# Mutations in a minibinder against a non-specific lipid-transfer protein

The target was a non-specific lipid-transfer protein from Euphorbiaceae.

Target sequence: MSGAAAATRLFAFLNLLLLLSKAALPYPVSAVPCSDVVTKVIPCLDYVAGKSNDPSKPCCGGVKQLWDLTKTKPDKQAVCECLKKQLSPIKYDPNRIAQLPKKCGLSFTLPPITPKYDCTTVV

Starting binder: SNYSPEEKAELKAKMEEIKKEAKEIKEQLKGKNSAQAEFIIIMIDQQVKLSDKDFEEAARAFKALQKLIKAAKKFLEDAKKNN

In silico complex, binder last:
């Protein structure tokens, strides 16, 4: 009884620690640091802010590169959160962000990333 | 700490150099009527402010400033070619 009770309490404690470690696990780290996300999209800022009518070739290249580097939902979510935070100081048109893939001849889609956009919904 | 006194002194000296370079390149970005130029100015100012908090923030700010200055030089180079 004493040995079985001690083993049972140890098993319950280890299972609790395992549950707590899973609940405390950080989200996966993004493959692309936010500073690199920013530098890839800097060439797009005149377009998304309405200062130019079309995205430049460097802009389109940066968007494609960023898409190619962010294959998982956690990576896409991290990029979305980075952009929401880092673009907040400037006025931009979120619908122009959504237009970028088509304007660049790219086959994927982007959401209109507003300051309040729910990044958990990215695909 | 993860850094020696010599490494901290070198970062401080390099930070003073890059802050001077950042100030000069901000002047070249002024008045360009460009959201790209405006954003680079804003981000430089934010990183300079963060560099004054502690050593870990200063080390990150130094790397961020290097990237921002490179982006600014690229912007300015492209503007000259497309005038």
């Amino acid at each position: 009884m004493s040995g079985a009770a001690a083993a049972t309490r140890l098993f319950a404690f280890l299972n609790l620690l395992l549950l707590l470690s899973k609940a405390a696990l950080p989200y996966p780290v993004s493959a692309v640091p936010c500073s690199d996300v920013v530098t890839k999209v800097i060439p797009c800022l005149d377009y998304v802010a309405g200062k130019s009518n079309d995205p430049s070739k460097p802009c389109c290249g940066g968007v494609k590169q960023l898409w190619d580097l962010t294959k998982t939902k956690p990576d896409k979510q991290a990029v979305c959160e980075c952009l929401k935070k880092q673009l907040s100081p400037i006025k931009y048109d979120p619908n122009r962000i959504a237009q970028l893939p088509k304007k660049c001849g790219l086959s994927f889609t982007l959401p209109p990333i507003t300051p309040k956009y729910d990044c958990t919904t990215v695909v | 700490s993860n850094y020696s006194p010599e490494e901290k002194a070198e970062l401080k000296a390099k930070m003073e150099e890059i802050k001077k370079e950042a100030k000069e390149i901000k002047e070249q970005l002024k008045g360009k009527n460009s959201a790209q130029a405006e954003f680079i100015i804003i981000m430089i100012d934010q990183q300079v402010k963060l560099s004054d908090k502690d050593f870990e923030e200063a080390a990150r700010a130094f790397k961020a400033l290097q990237k921002l200055i490179k982006a600014a030089k690229k912007f300015l180079e492209d503007a000259k070619k497309n005038n």

All structures and binding effects here are model predictions, and experiments might show otherwise.

## Helix 2 and the preceding loop

The first variant was N33K+F39M+I42L. Binder loop residue N33 hydrogen-bonded to target K51. On binder helix 2, F39 lay against target V38, I42, L45, Q86, L87 and I90, and I42 against target P89. The variant was expected to improve binding and became the current lead. The pose shifted: K33 only grazed K51, M39 retained target V38, L45, L87 and I90, and L42 kept P89. Binder M43 gained packing against target S35 and V38, while binder K67 lost its bond to S35. Flexible methionine may have suited the hydrophobic patch, although no mutation was isolated.

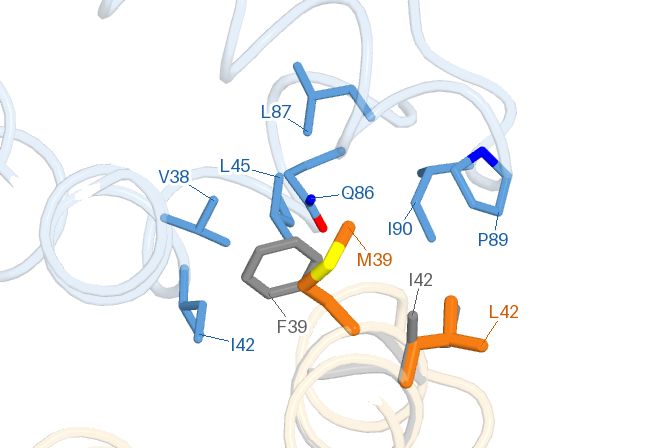
F39M and I42L near target V38, L45, L87, P89 and I90, with the old binder laid onto the new pose, old side chains gray, new ones orange and target residues blue. The close-ups each come from a single predicted structure, whose polar contacts are dashed; the text counts only contacts that most of the models share.

M43Q replaced the helix 2 methionine resting on target S35 and V38. Predicted binding went up, and the mutation was carried forward. Q43 still packed against V38 and added a hydrogen bond to target Q86. Glutamine probably suited this partly polar site by offering similar reach with an amide tip.

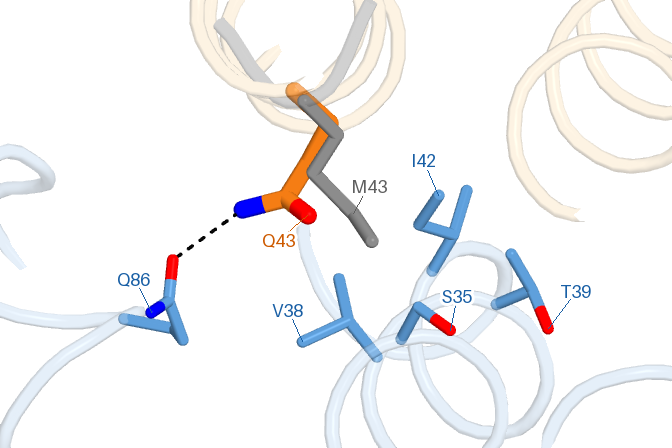
M43Q with target S35, V38, T39, I42 and Q86.

In S34I+Q36M+Q46H, binder S34 and Q36 had been hydrogen-bonded to target D46, and binder Q46 to target Q86. Q36 also packed against target I42, P43 and D46. Under this variant, the modelled interaction was strongly disfavoured, and the lead stood. I34 and H46 made only marginal contact, and M36 kept just its I42 packing and backbone bond to D46. Removing polar partners from the D46 carboxylate was a likely cost.

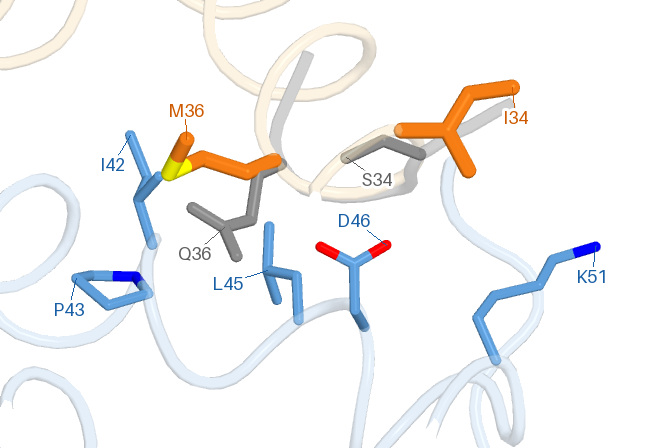
Q36M and S34I with target I42, P43, L45, D46 and K51.

A35V+Q36M+Q43N altered helix 2, where A35 touched target L45, the backbones of A35 and Q36 bonded to target D46, and Q43 engaged target V38 and Q86. The combination was expected to weaken binding greatly and was discarded. N43 preserved its contacts and V35 reached target A49 and I90, but the pose moved and binder positions 34, 35 and 36 all lost their bonds to D46. Extra hydrophobic contact apparently could not replace that network.

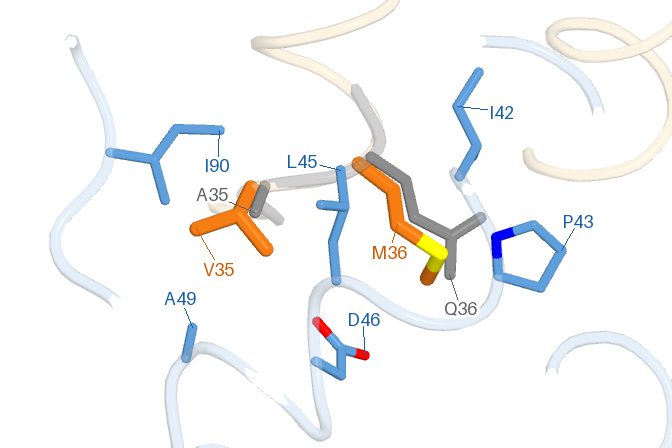
Q36M and A35V near target I42, L45, D46, A49 and I90, with the old binder laid onto the new pose.

K33N+M39I+F55A changed the binder lysine grazing target K51, the methionine in the hydrophobic patch, and a helix 3 phenylalanine with no lasting target contact. Computed binding rose, making this the current lead. N33 restored the K51 hydrogen bond, I39 packed against target L45, L87 and I90, and A55 stayed clear of the target. In the shifted pose, binder N2 bonded to the backbone of target K22, and binder Y3 engaged target L19. These N-terminal contacts may have contributed, but could not be traced to one mutation.

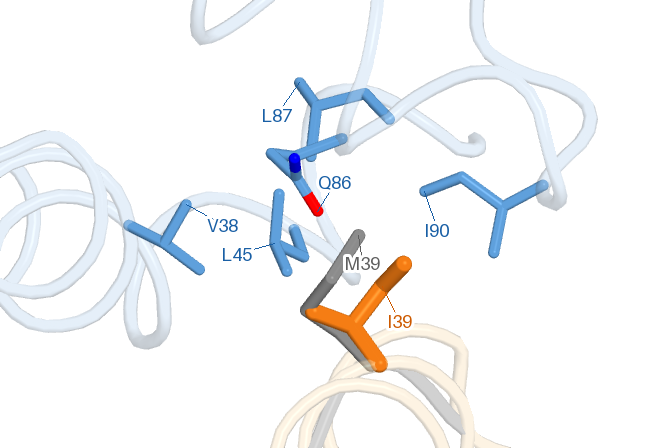
M39I near target V38, L45, Q86, L87 and I90, with the old binder laid onto the new pose.

## Helices 1 and 3 and the hydrophobic patch

N33Y+E56R+R60M replaced the binder's hydrogen-bond partner for target K51 and two helix 3 residues: E56 brushed target A23, and R60 bonded to its backbone. Interaction was predicted to be disfavoured, so the variant was dropped. Y33 packed against K51 without the bond, while R56 and M60 had no stable contact. The pose shifted, and bonds from binder N2 and Y3 were lost. Methionine cannot donate arginine's hydrogen bond, which may have loosened this end of the interface.

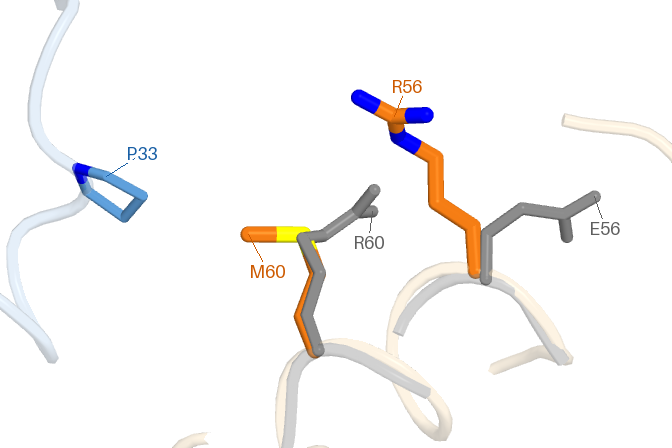
E56R and R60M with target P33, the old binder laid onto the new pose.

In L11I+A35M+E38Y, binder L11 on helix 1 had skimmed target L19, A35 had contacted target L45, D46 and I90, and E38 had rested on I90. The variant was expected to weaken binding sharply and was not kept. I11 remained peripheral, M35 kept the alanine's contacts, and Y38 added target P89. However, binder Q36 lost its backbone bond to D46, and binder I39 lost target L87. The bulkier residues may have disturbed the seating of helix 2.

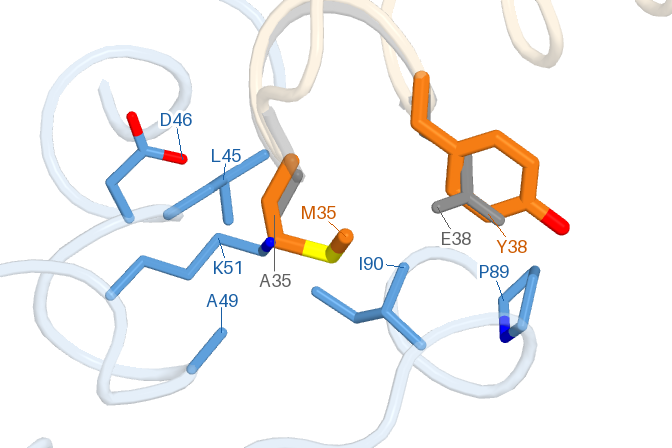
A35M and E38Y with target L45, D46, A49, P89 and I90.

E7L+I39Y+A64Y involved all three binder helices. E7 packed against target L19 and K22 and formed a salt bridge with K22, I39 lay on target L45, L87 and I90, and A64 grazed target S35. Predicted binding fell steeply, leaving the lead unchanged. L7 made no lasting contact, and the bonds from binder N2 and Y3 disappeared as the pose moved. Y39 spread across the patch and bonded to the backbone of target Q86, while Y64 packed against S35. These gains may have been outweighed by the loosened N-terminal region.

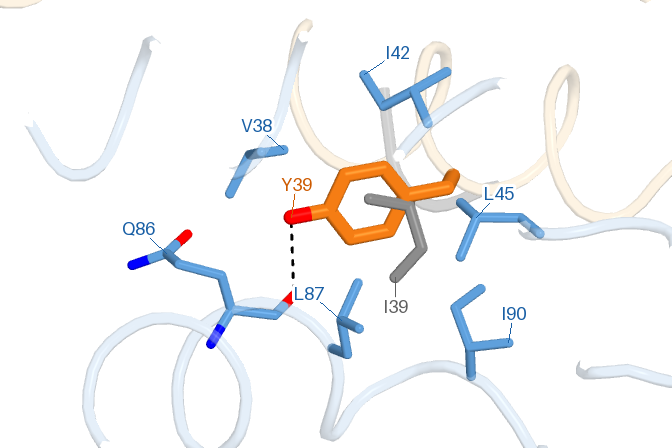
I39Y with target V38, I42, L45, Q86, L87 and I90.

E7W+I40L+Q66K again replaced the binder's salt-bridge partner for target K22, along with I40, which touched target I42, and Q66, which brushed target L20. The modelled interaction was disfavoured, and the variant was set aside. L40 kept its packing, but W7 and K66 had no stable contact, and binder N2 and Y3 again lost bonds. Both variants lacking E7 thus suggested that its charge helped hold the N-terminus against the target.

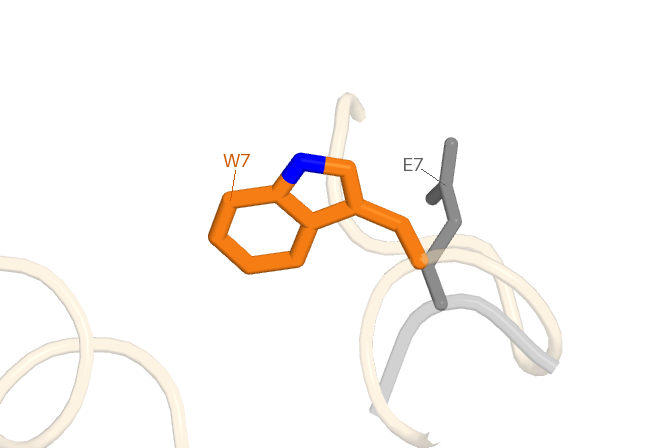
E7W with the old binder laid onto the new pose and no target residue close enough to be drawn.

## The helix 2 face and its flanks

E38Q neutralised the binder glutamate lying against target I90. It was expected to leave binding about as it was, and was not adopted. Q38 retained I90 and added a hydrogen bond to the backbone of target P89. The charge seemed dispensable, and the contacts did not explain why the new bond brought no gain.

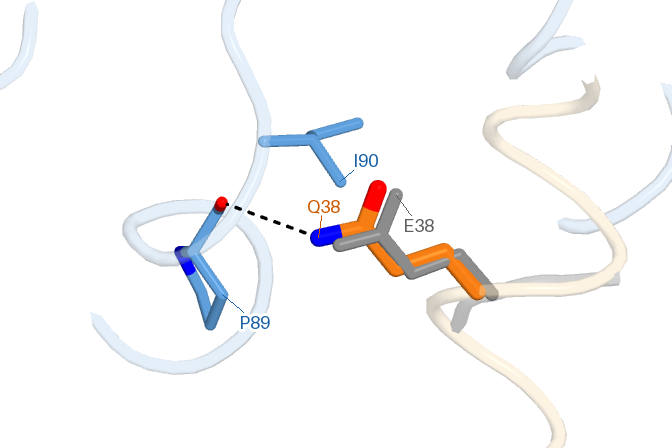
E38Q with target P89 and I90.

N2E+K14W+A35R changed binder N2, which bonded to target K22, K14, which packed against target L16, and A35, which sat against target L45, D46 and I90. Computed binding dropped greatly, and the lead was retained. No reliable pose emerged, so new contacts could not be assigned. A long, charged arginine at the close-fitting position 35 was one plausible but unconfirmed cause.

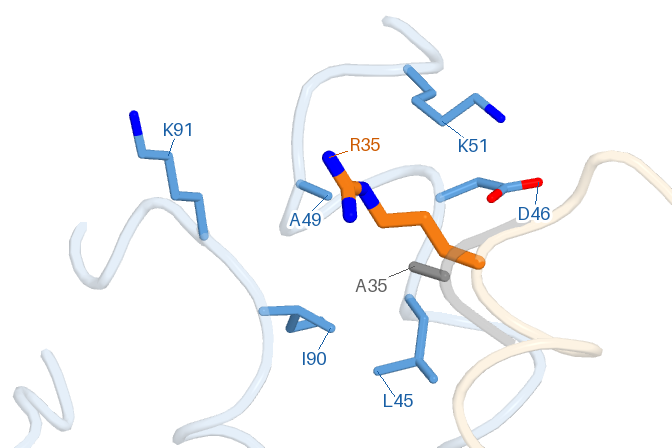
A35R with target L45, D46, A49, K51, I90 and K91.

F62I shortened a helix 3 side chain that covered target L16 and L20. The predicted interaction was essentially unaffected, and F62 stayed. I62 touched only L20. Binder E10 gained a hydrogen bond to target N15, while binder N2 lost its bond to the K22 backbone. The aromatic ring appeared replaceable by a smaller hydrophobic group.

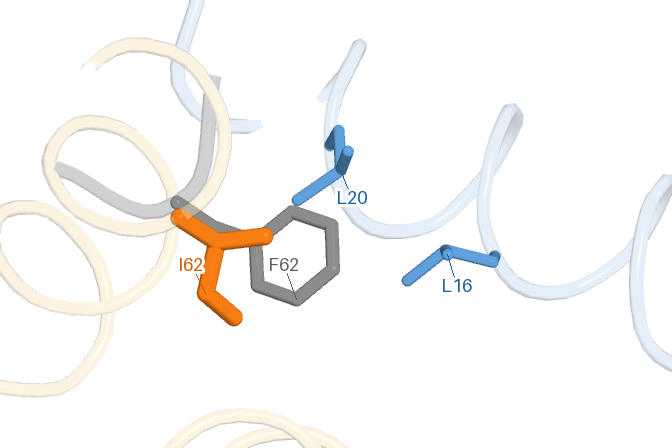
F62I with target L16 and L20.

A35V, now alone, enlarged the binder alanine that packed against target L45 and I90 and bonded through its backbone to target D46. It was expected to weaken binding and was not carried forward. V35 added target A49, but binder positions 34, 35 and 36 lost their bonds to D46, and binder N33 lost its bond to target K51. The branched side chain probably kept the start of helix 2 from settling against the carboxylate. The plain loss here suggested that A35V explained only part of the large one in A35V+Q36M+Q43N.

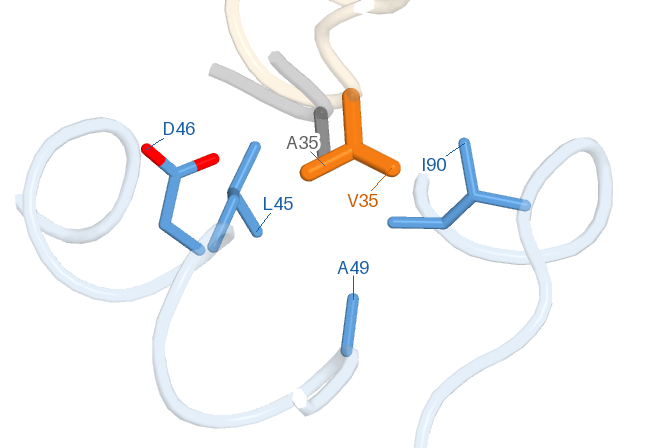
A35V with target L45, D46, A49 and I90.

Q46Y replaced the binder glutamine hydrogen-bonded to target Q86. Modelled binding stayed roughly level, so the lead was kept. Y46 only brushed Q86, implying that this bond contributed little. That also pointed toward S34I and Q36M as the likelier sources of the loss with S34I+Q36M+Q46H.

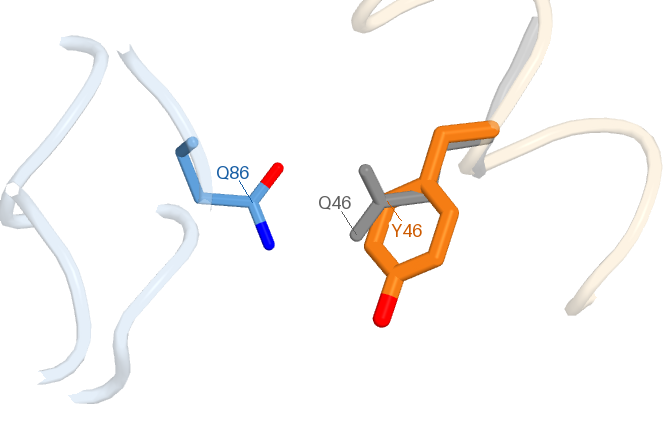
Q46Y with target Q86.

## The N-terminal loop and helix 3

In Y3F+L11F+F75L, binder Y3 had bonded to the backbones of target L19 and A23 and packed against L19 and K22. Binder L11 and F75 had only skimmed target L19 and D46, respectively. Interaction was predicted to be disfavoured, and the variant was discarded. None of the new residues held a stable contact, the pose shifted, and binder E7 lost its salt bridge. Phenylalanine lacks tyrosine's hydroxyl, whose removal may have released the N-terminal region.

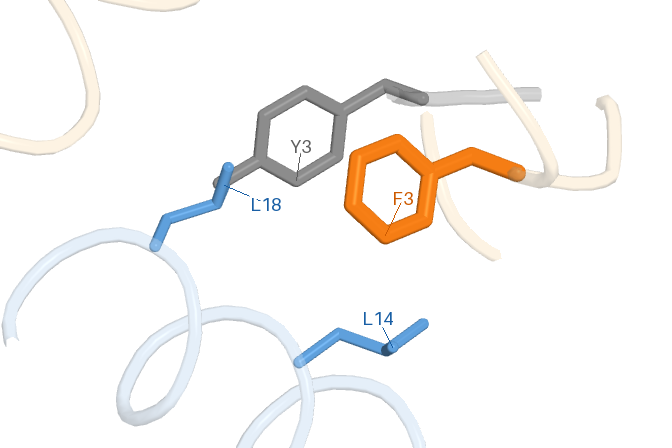
Y3F with target L14 and L18, the old binder laid onto the new pose.

E38Q+K63Y+L68A combined the mutation beside target I90 with two on helix 3, where K63 packed against target L20 and bonded to its backbone, and L68 rested on target T39. It was expected to weaken binding markedly, and the lead stood. Q38 again bonded to target P89, but Y63 only grazed the target and A68 lost contact. Binder Q43 also lost its bond to target Q86. Since E38Q alone was neutral, one or both helix 3 mutations probably caused the loss.

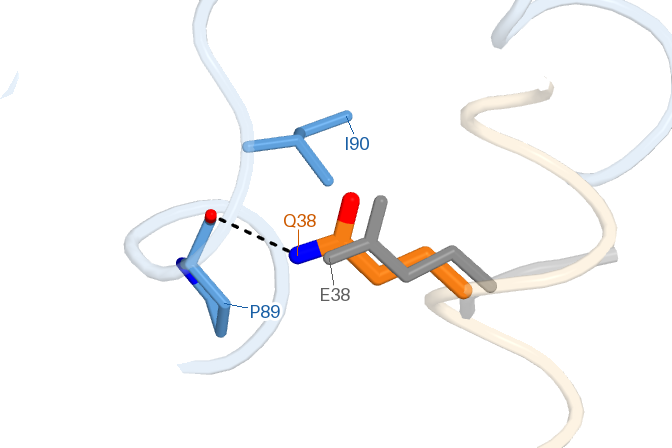
E38Q with target P89 and I90.

## The resulting interface

The best design came from K33N+M39I+F55A and differed from the start by F39I+I42L+M43Q+F55A. It was predicted to bind far better than the starting binder, with a confidently modelled interface.

Final binder: SNYSPEEKAELKAKMEEIKKEAKEIKEQLKGKNSAQAEIIILQIDQQVKLSDKDAEEAARAFKALQKLIKAAKKFLEDAKKNN

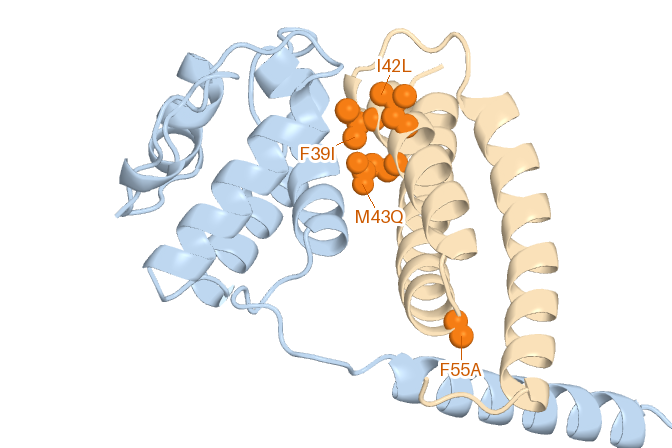
The whole final complex, with the target pale blue, the binder pale orange and side chains that differ from the start as orange spheres.

The predictions favoured a closely seated helix 2, with a small alanine at binder position 35 and polar S34 and Q36 beside target D46. They favoured aliphatic residues at 39, against target L45, L87 and I90, and at 42, against target P89. At 43, glutamine spanning target V38 and Q86 was preferred to methionine.

Around target L19 to A23, the favoured design offered hydrogen bonding from binder N2, Y3, R60 and K63 and a negative charge at 7, while binder L68 covered target T39. Support for these positions came only from combined mutations. Binder positions 38, 46 and 62 each tolerated a substitution. The changes to avoid, by these predictions, were larger residues at 35, removal of partners for target D46 or K22, and hydrophobic bulk gained at the expense of those polar contacts.